The surface covered by the binder ran across several strands of the target, a neighbouring loop and the edge of a helix, mixing hydrophobic side chains with charged ones. The target was a YD repeat-containing protein from Antricoccus suffuscus, possibly a single domain of it, and the binder was a nanobody, numbered sequentially along its chain. All structures were modelled, and every verdict on binding is a prediction from those models, not a measurement.

Target sequence: MRTADTDATYYRTAATMAYPCGRLLRVTDDGTLAVYDQQQWRALGRAADVPDGAHAITAREASERVGQNA

Starting nanobody: QVQLVESGGGSVQAGGSLRLSCAASGQTSSIYYMGWFRQAPGKEREGVAALNTVIGKTYYADSVKGRFTVSLDNAKNTVYLQMNSLKPEDTALYYCAALDATTTLPLRPSAYNYWGQGTQVTVSA

A model of the two together, with the target as the first chain:
């Protein structure tokens, strides 16, 4: 987890039923796992729930993904 | 709107296996959970198994843990319930359900917004 510019770690999930390019996940310092959906972060669970097929991404990559979905 | 169609129900002797399928169509991108529920005559509908579609986490009722497996084939928009070591008390009408919101109680029937029409599972002694 990198804290220089953010308090969060970001991931992209593997393909799902409706998302062939995966979904954007965030784990904040308090251990909350959330997905970016409809311009909001929605809590789903805890850091340990990050799926095995997810890939860590940088905060810059996450910001670009949010802009594409805005 | 999401449409759910179950299949795979039938009759089997105790100790046998069945695999239920639930094909989802419509606005499936909004679905956070898919689950299997069952209702025997004179009883309330109960949660059997559920899956979070975003993170892949699965949930099971204690009565089926180790015997039933829920899984997702996202290429076919289909959720499965593999039922092994079936018992007469598993006899029920089995429903597929979907939820377009987050929940802390993924096995509670009252949490779910979309329901299939059900498929009968009958397990003979």
């Amino acid at each position: 987890m990198r804290t220089a510019d953010t308090d969060a770690t970001y991931y992209r999930t593997a393909a799902t039923m409706a998302y062939p390019c995966g979904r954007l996940l965030r784990v904040t310092d308090d251990g909350t796992l959330a997905v970016y959906d409809q311009q909001q972060w929605r809590a789903l669970g805890r850091a340990a729930d990050v799926p095995d097929g997810a890939h860590a991404i940088t905060a810059r990559e996450a910001s670009e993904r949010v802009g594409q979905n805005a | 709107q999401v449409q759910l169609v179950e299949s795979g129900g039938g009759s089997v002797q105790a100790g046998g296996s069945l695999r239920l399928s639930c094909a989802a169509s419509g606005q499936t991108s909004s679905i956070y959970y898919m689950g299997w529920f069952r209702q025997a005559p004179g009883k309330e509908r109960e949660g059997v198994a559920a899956l979070n579609t975003v993170i892949g986490k699965t949930y099971y009722a204690d009565s089926v843990k180790g015997r039933f497996t829920v899984s997702l084939d996202n290429a076919k928009n289909t959720v499965y319930l593999q039922m092994n070591s079936l018992k007469p008390e598993d006899t029920a009408l089995y429903y597929c359900a979907a939820l377009d919101a987050t929940t802390t109680l993924p096995l509670r029937p009252s949490a779910y917004n979309y329901w299939g029409q059900g498929t009968q599972v009958t397990v003979s002694a």

In the starting model, binder S29 in CDR1 lay against target Y19, while binder Y32 hydrogen-bonded to target D37 and touched V35 and L44. From CDR2, V54 and I55 together covered target R23, L33, V35, L44 and P51. Each mutant was compared with the parent, meaning the best design up to that point.

The S29Y, T53H, K57N mutant was predicted to be far less able to bind the target. In the parent, binder S29 had a backbone hydrogen bond to target Y19, binder K57 had a salt bridge to target D49, and binder T53 had no stable partner. The mutant could not be placed reliably, and the blame could not be divided among the substitutions.

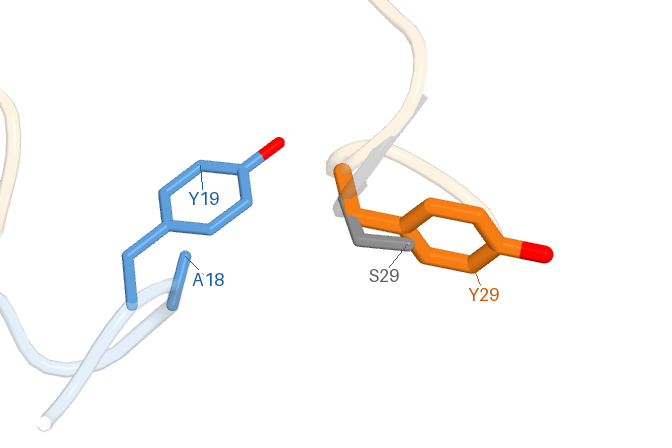
S29Y beside target A18 and Y19, with the old side chain gray, the new one orange and target residues blue. The close-ups each come from a single predicted structure, whose polar contacts are dashed; only those that persist from model to model count as bonds in the text.

My read on K57G alone: probably a large loss in affinity. Glycine removed the CDR2 side chain that had rested on target D49 and paired with its charge, and no dependable binding mode emerged. The starting design seemed to rely on this lysine, although glycine may also have loosened the loop.

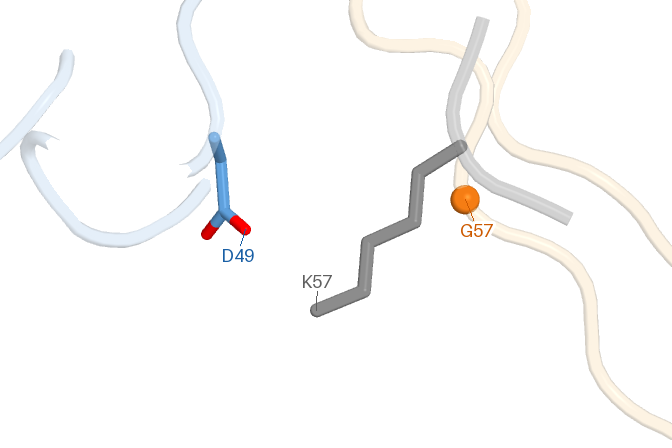
K57G beside target D49.

K57R was likely a setback, though a milder one. Arginine kept the positive charge that had suited target D49, yet the placement was again uncertain. Charge alone was apparently insufficient, perhaps because the broad guanidinium group fitted differently from the lysine amine. The starting design remained the parent.

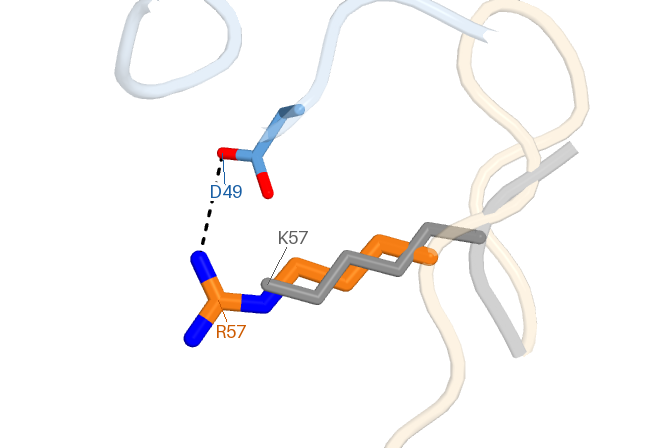
K57R beside target D49.

Evaluated T28I, N52H, I55V and A101R together. This binder was predicted to bind more strongly and became the parent. In CDR1, I28 settled against target M17 and A18, where threonine had found no lasting contact. In CDR2, H52 rested on target L44, which asparagine had only grazed, while the shorter V55 drew back from target L33, L44 and P51. R101 in CDR3, like the alanine, had no stable partner.

Elsewhere, binder S30 gained a hydrogen bond to target Q38, and binder I31 and N74 engaged the side chain and backbone of target M17, respectively. Binder V54 lost target V35, and the K57 salt bridge disappeared. Better coverage of the M17 loop may have outweighed those losses, but no substitution was isolated.

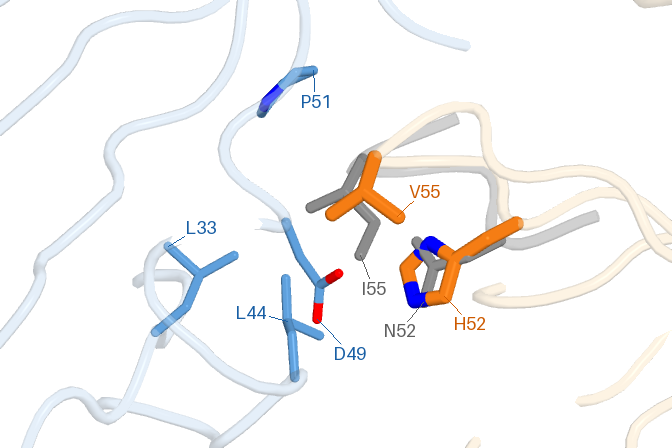
I55V and N52H with target L33, L44, D49 and P51.

The binder with T102I was expected to match the parent. This CDR3 threonine had only brushed target A43 and L44, and isoleucine lay more fully against L44. The added hydrophobic contact brought no evident benefit, so threonine stayed.

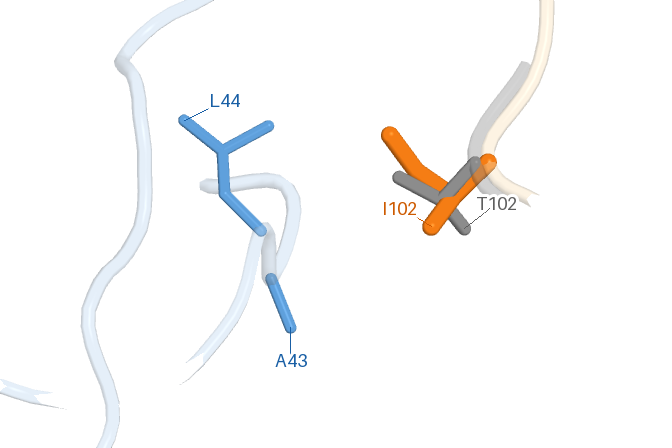
T102I beside target A43 and L44.

V54I yielded a binder predicted to grip the target more firmly, and it became the parent. Valine had rested on target L44, whereas isoleucine also reached V35. Binder V55 now leaned on target D49, and binder T102 hydrogen-bonded to the backbone of target A43. The extra carbon probably filled space over the hydrophobic strands while preserving valine's branched shape.

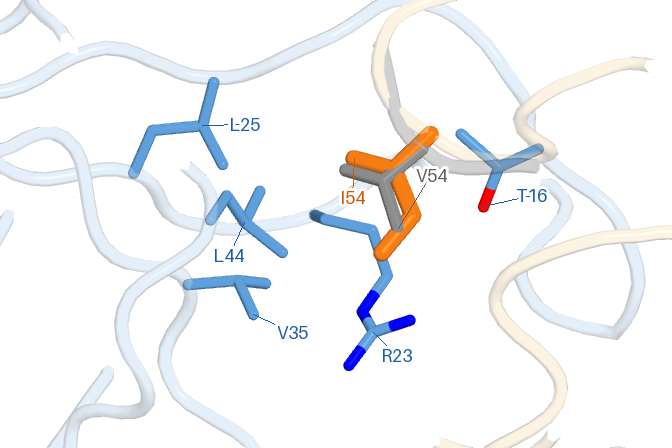
V54I among target T16, R23, L25, V35 and L44.

The S29R, Y32L, I54T, V55L mutant was thought to be about as able to bind as the parent. Binder R29 kept the contacts with target Y19 and added packing and a backbone hydrogen bond at A18. Binder L32 still touched target L44 but could not hydrogen-bond to D37. Binder T54 gave up target V35 for a hydrogen bond to R23, and binder L55 exchanged target D49 for L33. The bond from binder S30 to target Q38 was lost. Gains and losses may have cancelled, and nothing was carried forward.

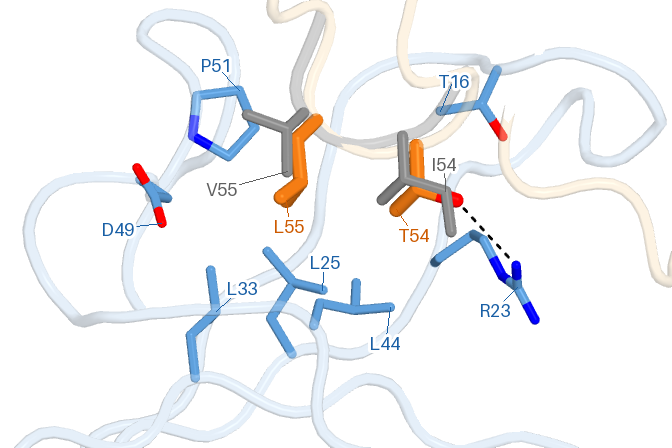
I54T and V55L near target R23, L33, L44 and D49.

My read on I31M, Y32T, T53V and I54L: probably a steep drop in affinity. In the parent, binder I31 covered target M17, binder Y32 bonded to target D37, binder T53 skimmed target T16 and M17, and binder I54 sat on target V35 and L44. No trustworthy complex was obtained. Threonine at 32 was presumably too short to do tyrosine's job, though any of the changes could have contributed.

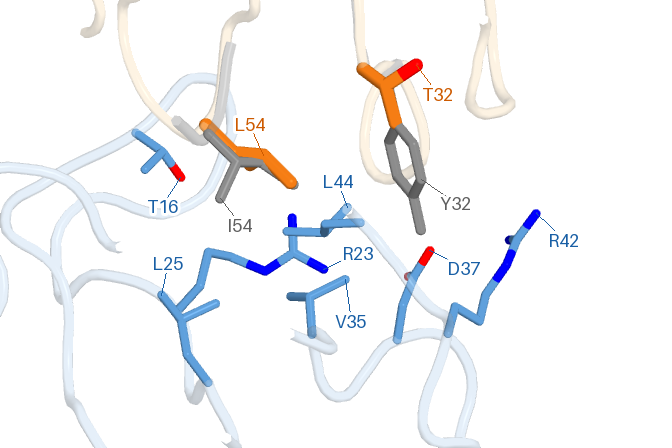
I54L and Y32T, laid onto the parent's pose, near target V35, D37 and L44.

D100E was likely a wash for binding. The CDR3 aspartate had been only just in touch with target R42, and the longer glutamate found no consistent partner. Extending the acid did not create a salt bridge, and aspartate was kept.

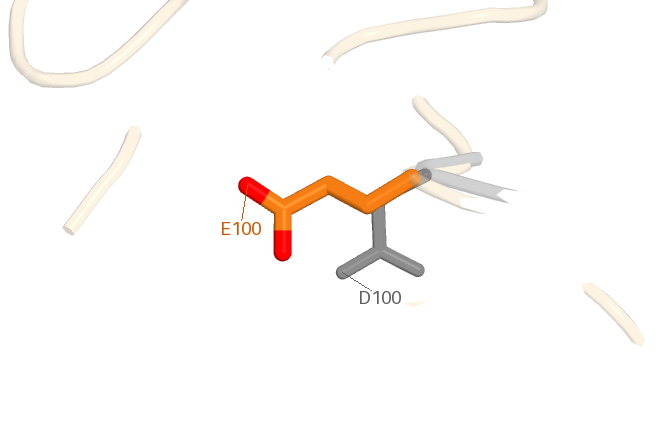
D100E, with no target residue near enough to be drawn.

Evaluated S30R, Y32H, T53D and I54L. This binder was predicted to bind far more weakly and had no reliable placement. The substitutions replaced binder S30, which hydrogen-bonded to target D37 and Q38, along with the tyrosine that also bonded to D37. They put a charge at binder position 53, near target M17, and altered the branching at 54. Arginine might seem suited to an acidic neighbour, but it did not rescue this combination.

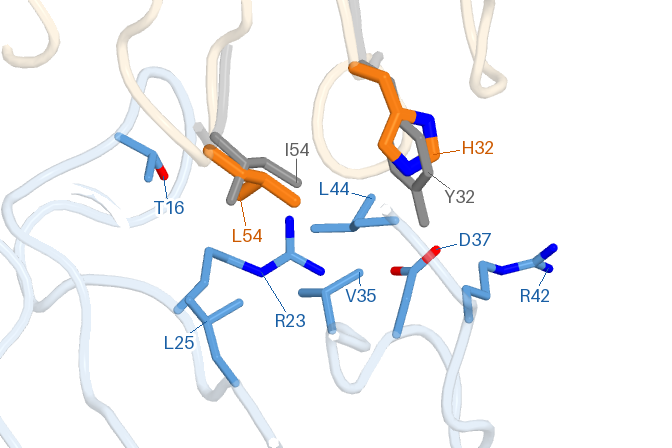
I54L and Y32H near target V35, D37, R42 and L44.

The binder with S30A, I54F and T102I was expected to underperform the parent badly. Alanine removed the hydroxyl facing target D37 and Q38, and phenylalanine put a rigid ring where isoleucine had fitted over target V35 and L44. T102I had been neutral earlier, but in this parent the threonine bonded to the backbone of target A43. With the complex unresolved, lost hydrogen bonds and crowding both remained plausible causes.

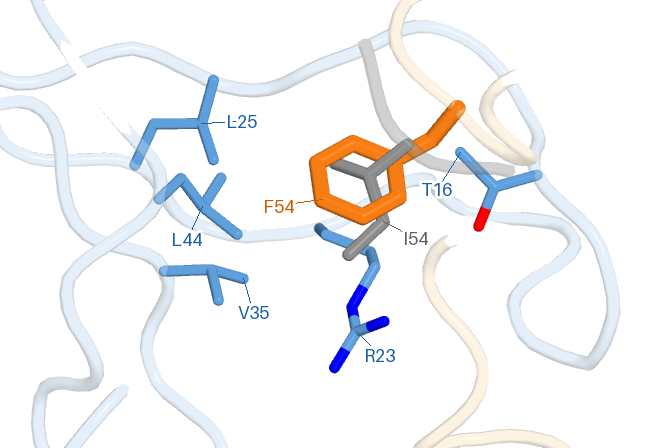
I54F among target R23, L25, V35 and L44.

I28Y, S29R, I31L and Y32R yielded a binder predicted to grip much less firmly. These changes rebuilt the part of CDR1 that had covered target M17, A18 and Y19 and reached D37 and L44, and the model gave no credible placement. S29R had been tolerated in another combination, so suspicion fell more on the other three.

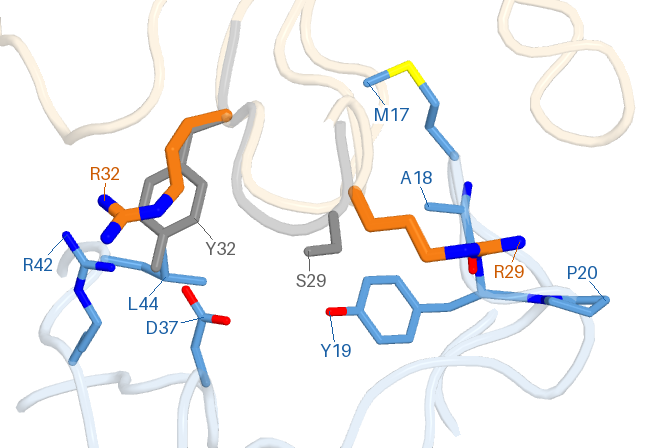
Y32R and S29R, overlaid on the parent's pose, near target A18, Y19, D37 and R42.

The Y32K, I54Q, V55Y, T102Y mutant was thought to be far less able to bind. Binder positions 32, 54 and 55 had all rested on target L44, with T102 bonded next door at target A43. The mutant's binding mode was undetermined. Placing a charge, an amide and large rings around one leucine probably spoiled a compact hydrophobic patch.

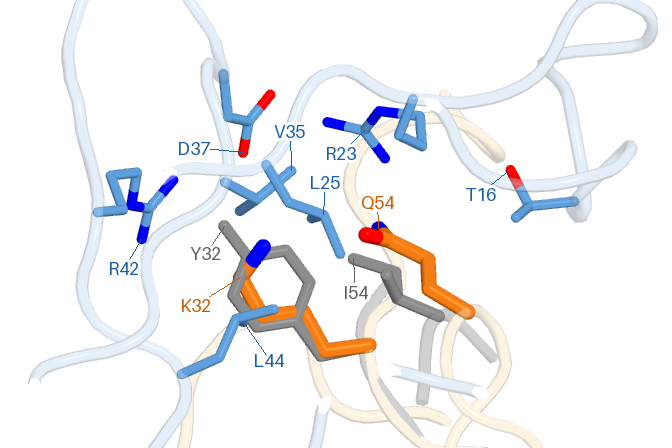
I54Q and Y32K, superimposed on the parent's pose, near target V35, D37 and L44.

My read on S30F, V55F and D100Q: probably a major loss in affinity. Here the contacts could be examined. Binder F30 lay against target Q38 but lacked serine's hydrogen bonds to it and to D37. Binder F55 added target L33 and P51 to valine's contacts, and binder M34 reached target M17. Binder Q100 had no stable partner, and T102 lost its bond to target A43. The wider hydrophobic coverage apparently could not repay the missing hydrogen bonds.

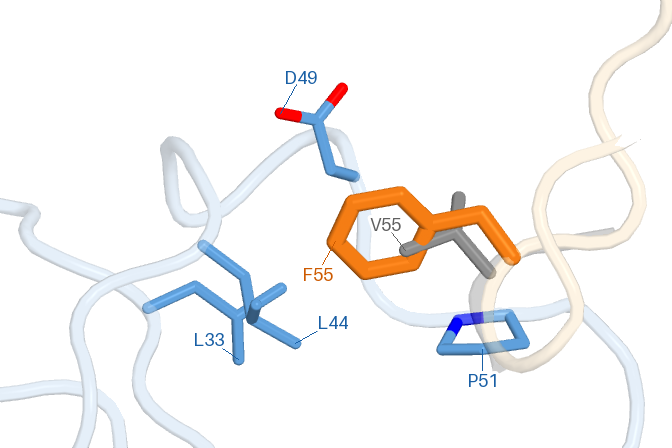
V55F with target L33, L44, D49 and P51.

I28Y, I31L and Y32Q together were likely a severe setback. The two binder isoleucines had packed against target M17, and Y32 had spanned target D37 and L44. The mutant could not be positioned with confidence. Glutamine can donate a hydrogen bond but offers little hydrophobic surface, and a ring at 28 may have crowded the target loop. Neither explanation was tested alone.

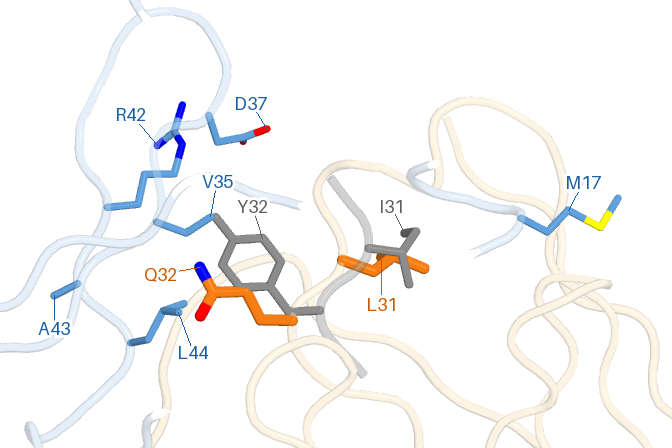
Y32Q and I31L near target M17, D37, R42 and L44.

Evaluated I31L, V55I and N113D. This binder was predicted to bind more strongly and became the parent. Binder L31 covered target M17 as isoleucine had, suggesting that leucine alone did not explain the earlier losses. Restoring isoleucine at binder position 55 regained target L33 while keeping L44 and D49. Binder M34 also reached target M17, and binder I54 reached target R23. Position 113 in CDR3 had no stable contact before or after. Fuller packing was a plausible cause, though the credit could not be assigned.

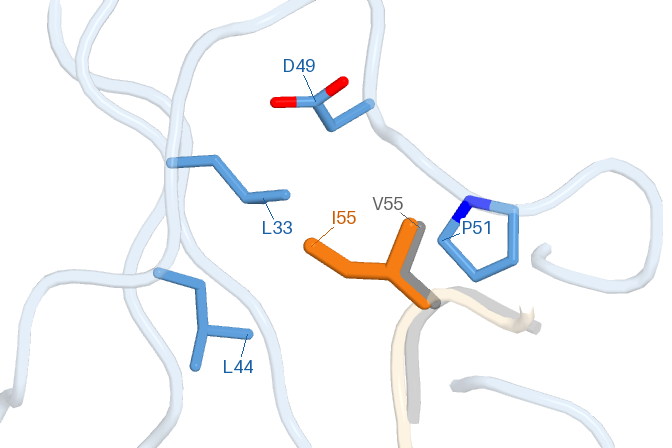
V55I with target L33, L44, D49 and P51.

The binder with L31Y, I54Y, D100W and R101G was expected to fall far short of the parent. Tyrosines replaced the aliphatic side chains on target M17 and on target R23, V35 and L44. In CDR3, D100 had made a backbone hydrogen bond to target R42, which binder R101 only grazed. No convincing complex resulted, perhaps because the rings were too bulky or glycine loosened the loop.

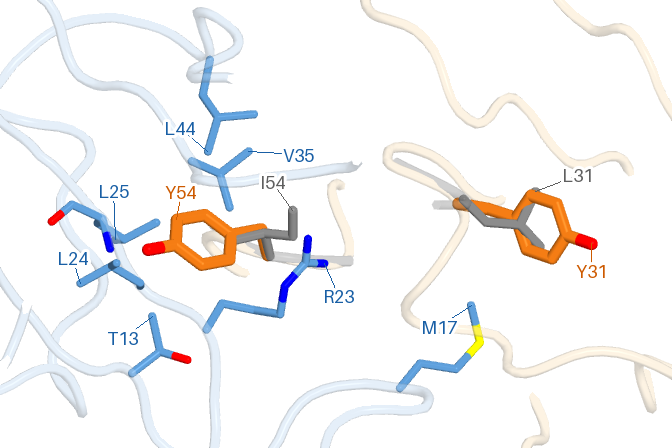
I54Y and L31Y, laid onto the parent's pose, near target M17, R23, V35 and L44.

The best design overall was therefore the I31L, V55I, N113D mutant. It differed from the start by T28I, I31L, N52H, V54I, A101R and N113D, had a confidently modelled interface, and was predicted to bind far more strongly.

Final nanobody: QVQLVESGGGSVQAGGSLRLSCAASGQISSLYYMGWFRQAPGKEREGVAALHTIIGKTYYADSVKGRFTVSLDNAKNTVYLQMNSLKPEDTALYYCAALDRTTTLPLRPSAYDYWGQGTQVTVSA

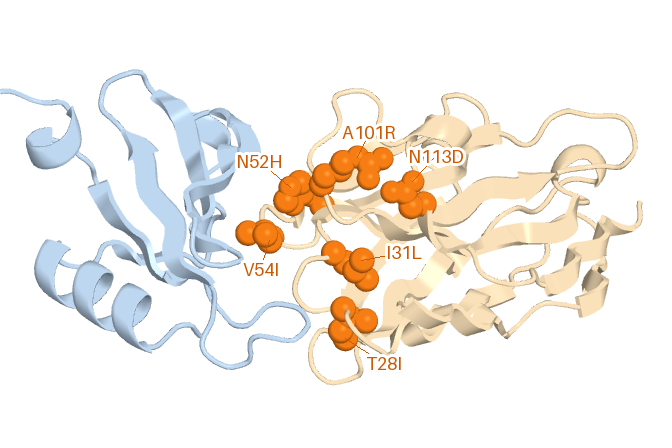
The final complex, with the target pale blue, the binder pale orange and side chains that differ from the start as orange spheres.

The predictions favored a binder that covered two hydrophobic areas of this target. Target M17 was surrounded by binder I28, L31, M34 and framework L72, with framework N74 and N77 bonding to the backbone of that loop and S29 holding target Y19. The strand surface of target L33, V35 and L44 suited medium-sized branched side chains at binder positions 54 and 55, with H52 alongside. Isoleucine at 54 was the only gain isolated by a single substitution.

Around these areas, the models favored hydrogen bonds: a small hydroxyl at binder position 30 for target D37 and Q38, tyrosine at 32 for target D37 and R42, and binder D100 and T102 along target R42 and A43. Lysine at binder position 57 mattered in the starting design but was absent from the final interface. The predictions argued against aromatic rings at binder positions 28, 31, 54 and 55, polar or charged replacements for Y32, and loss of S30, although all of these were tested only in combination with other substitutions.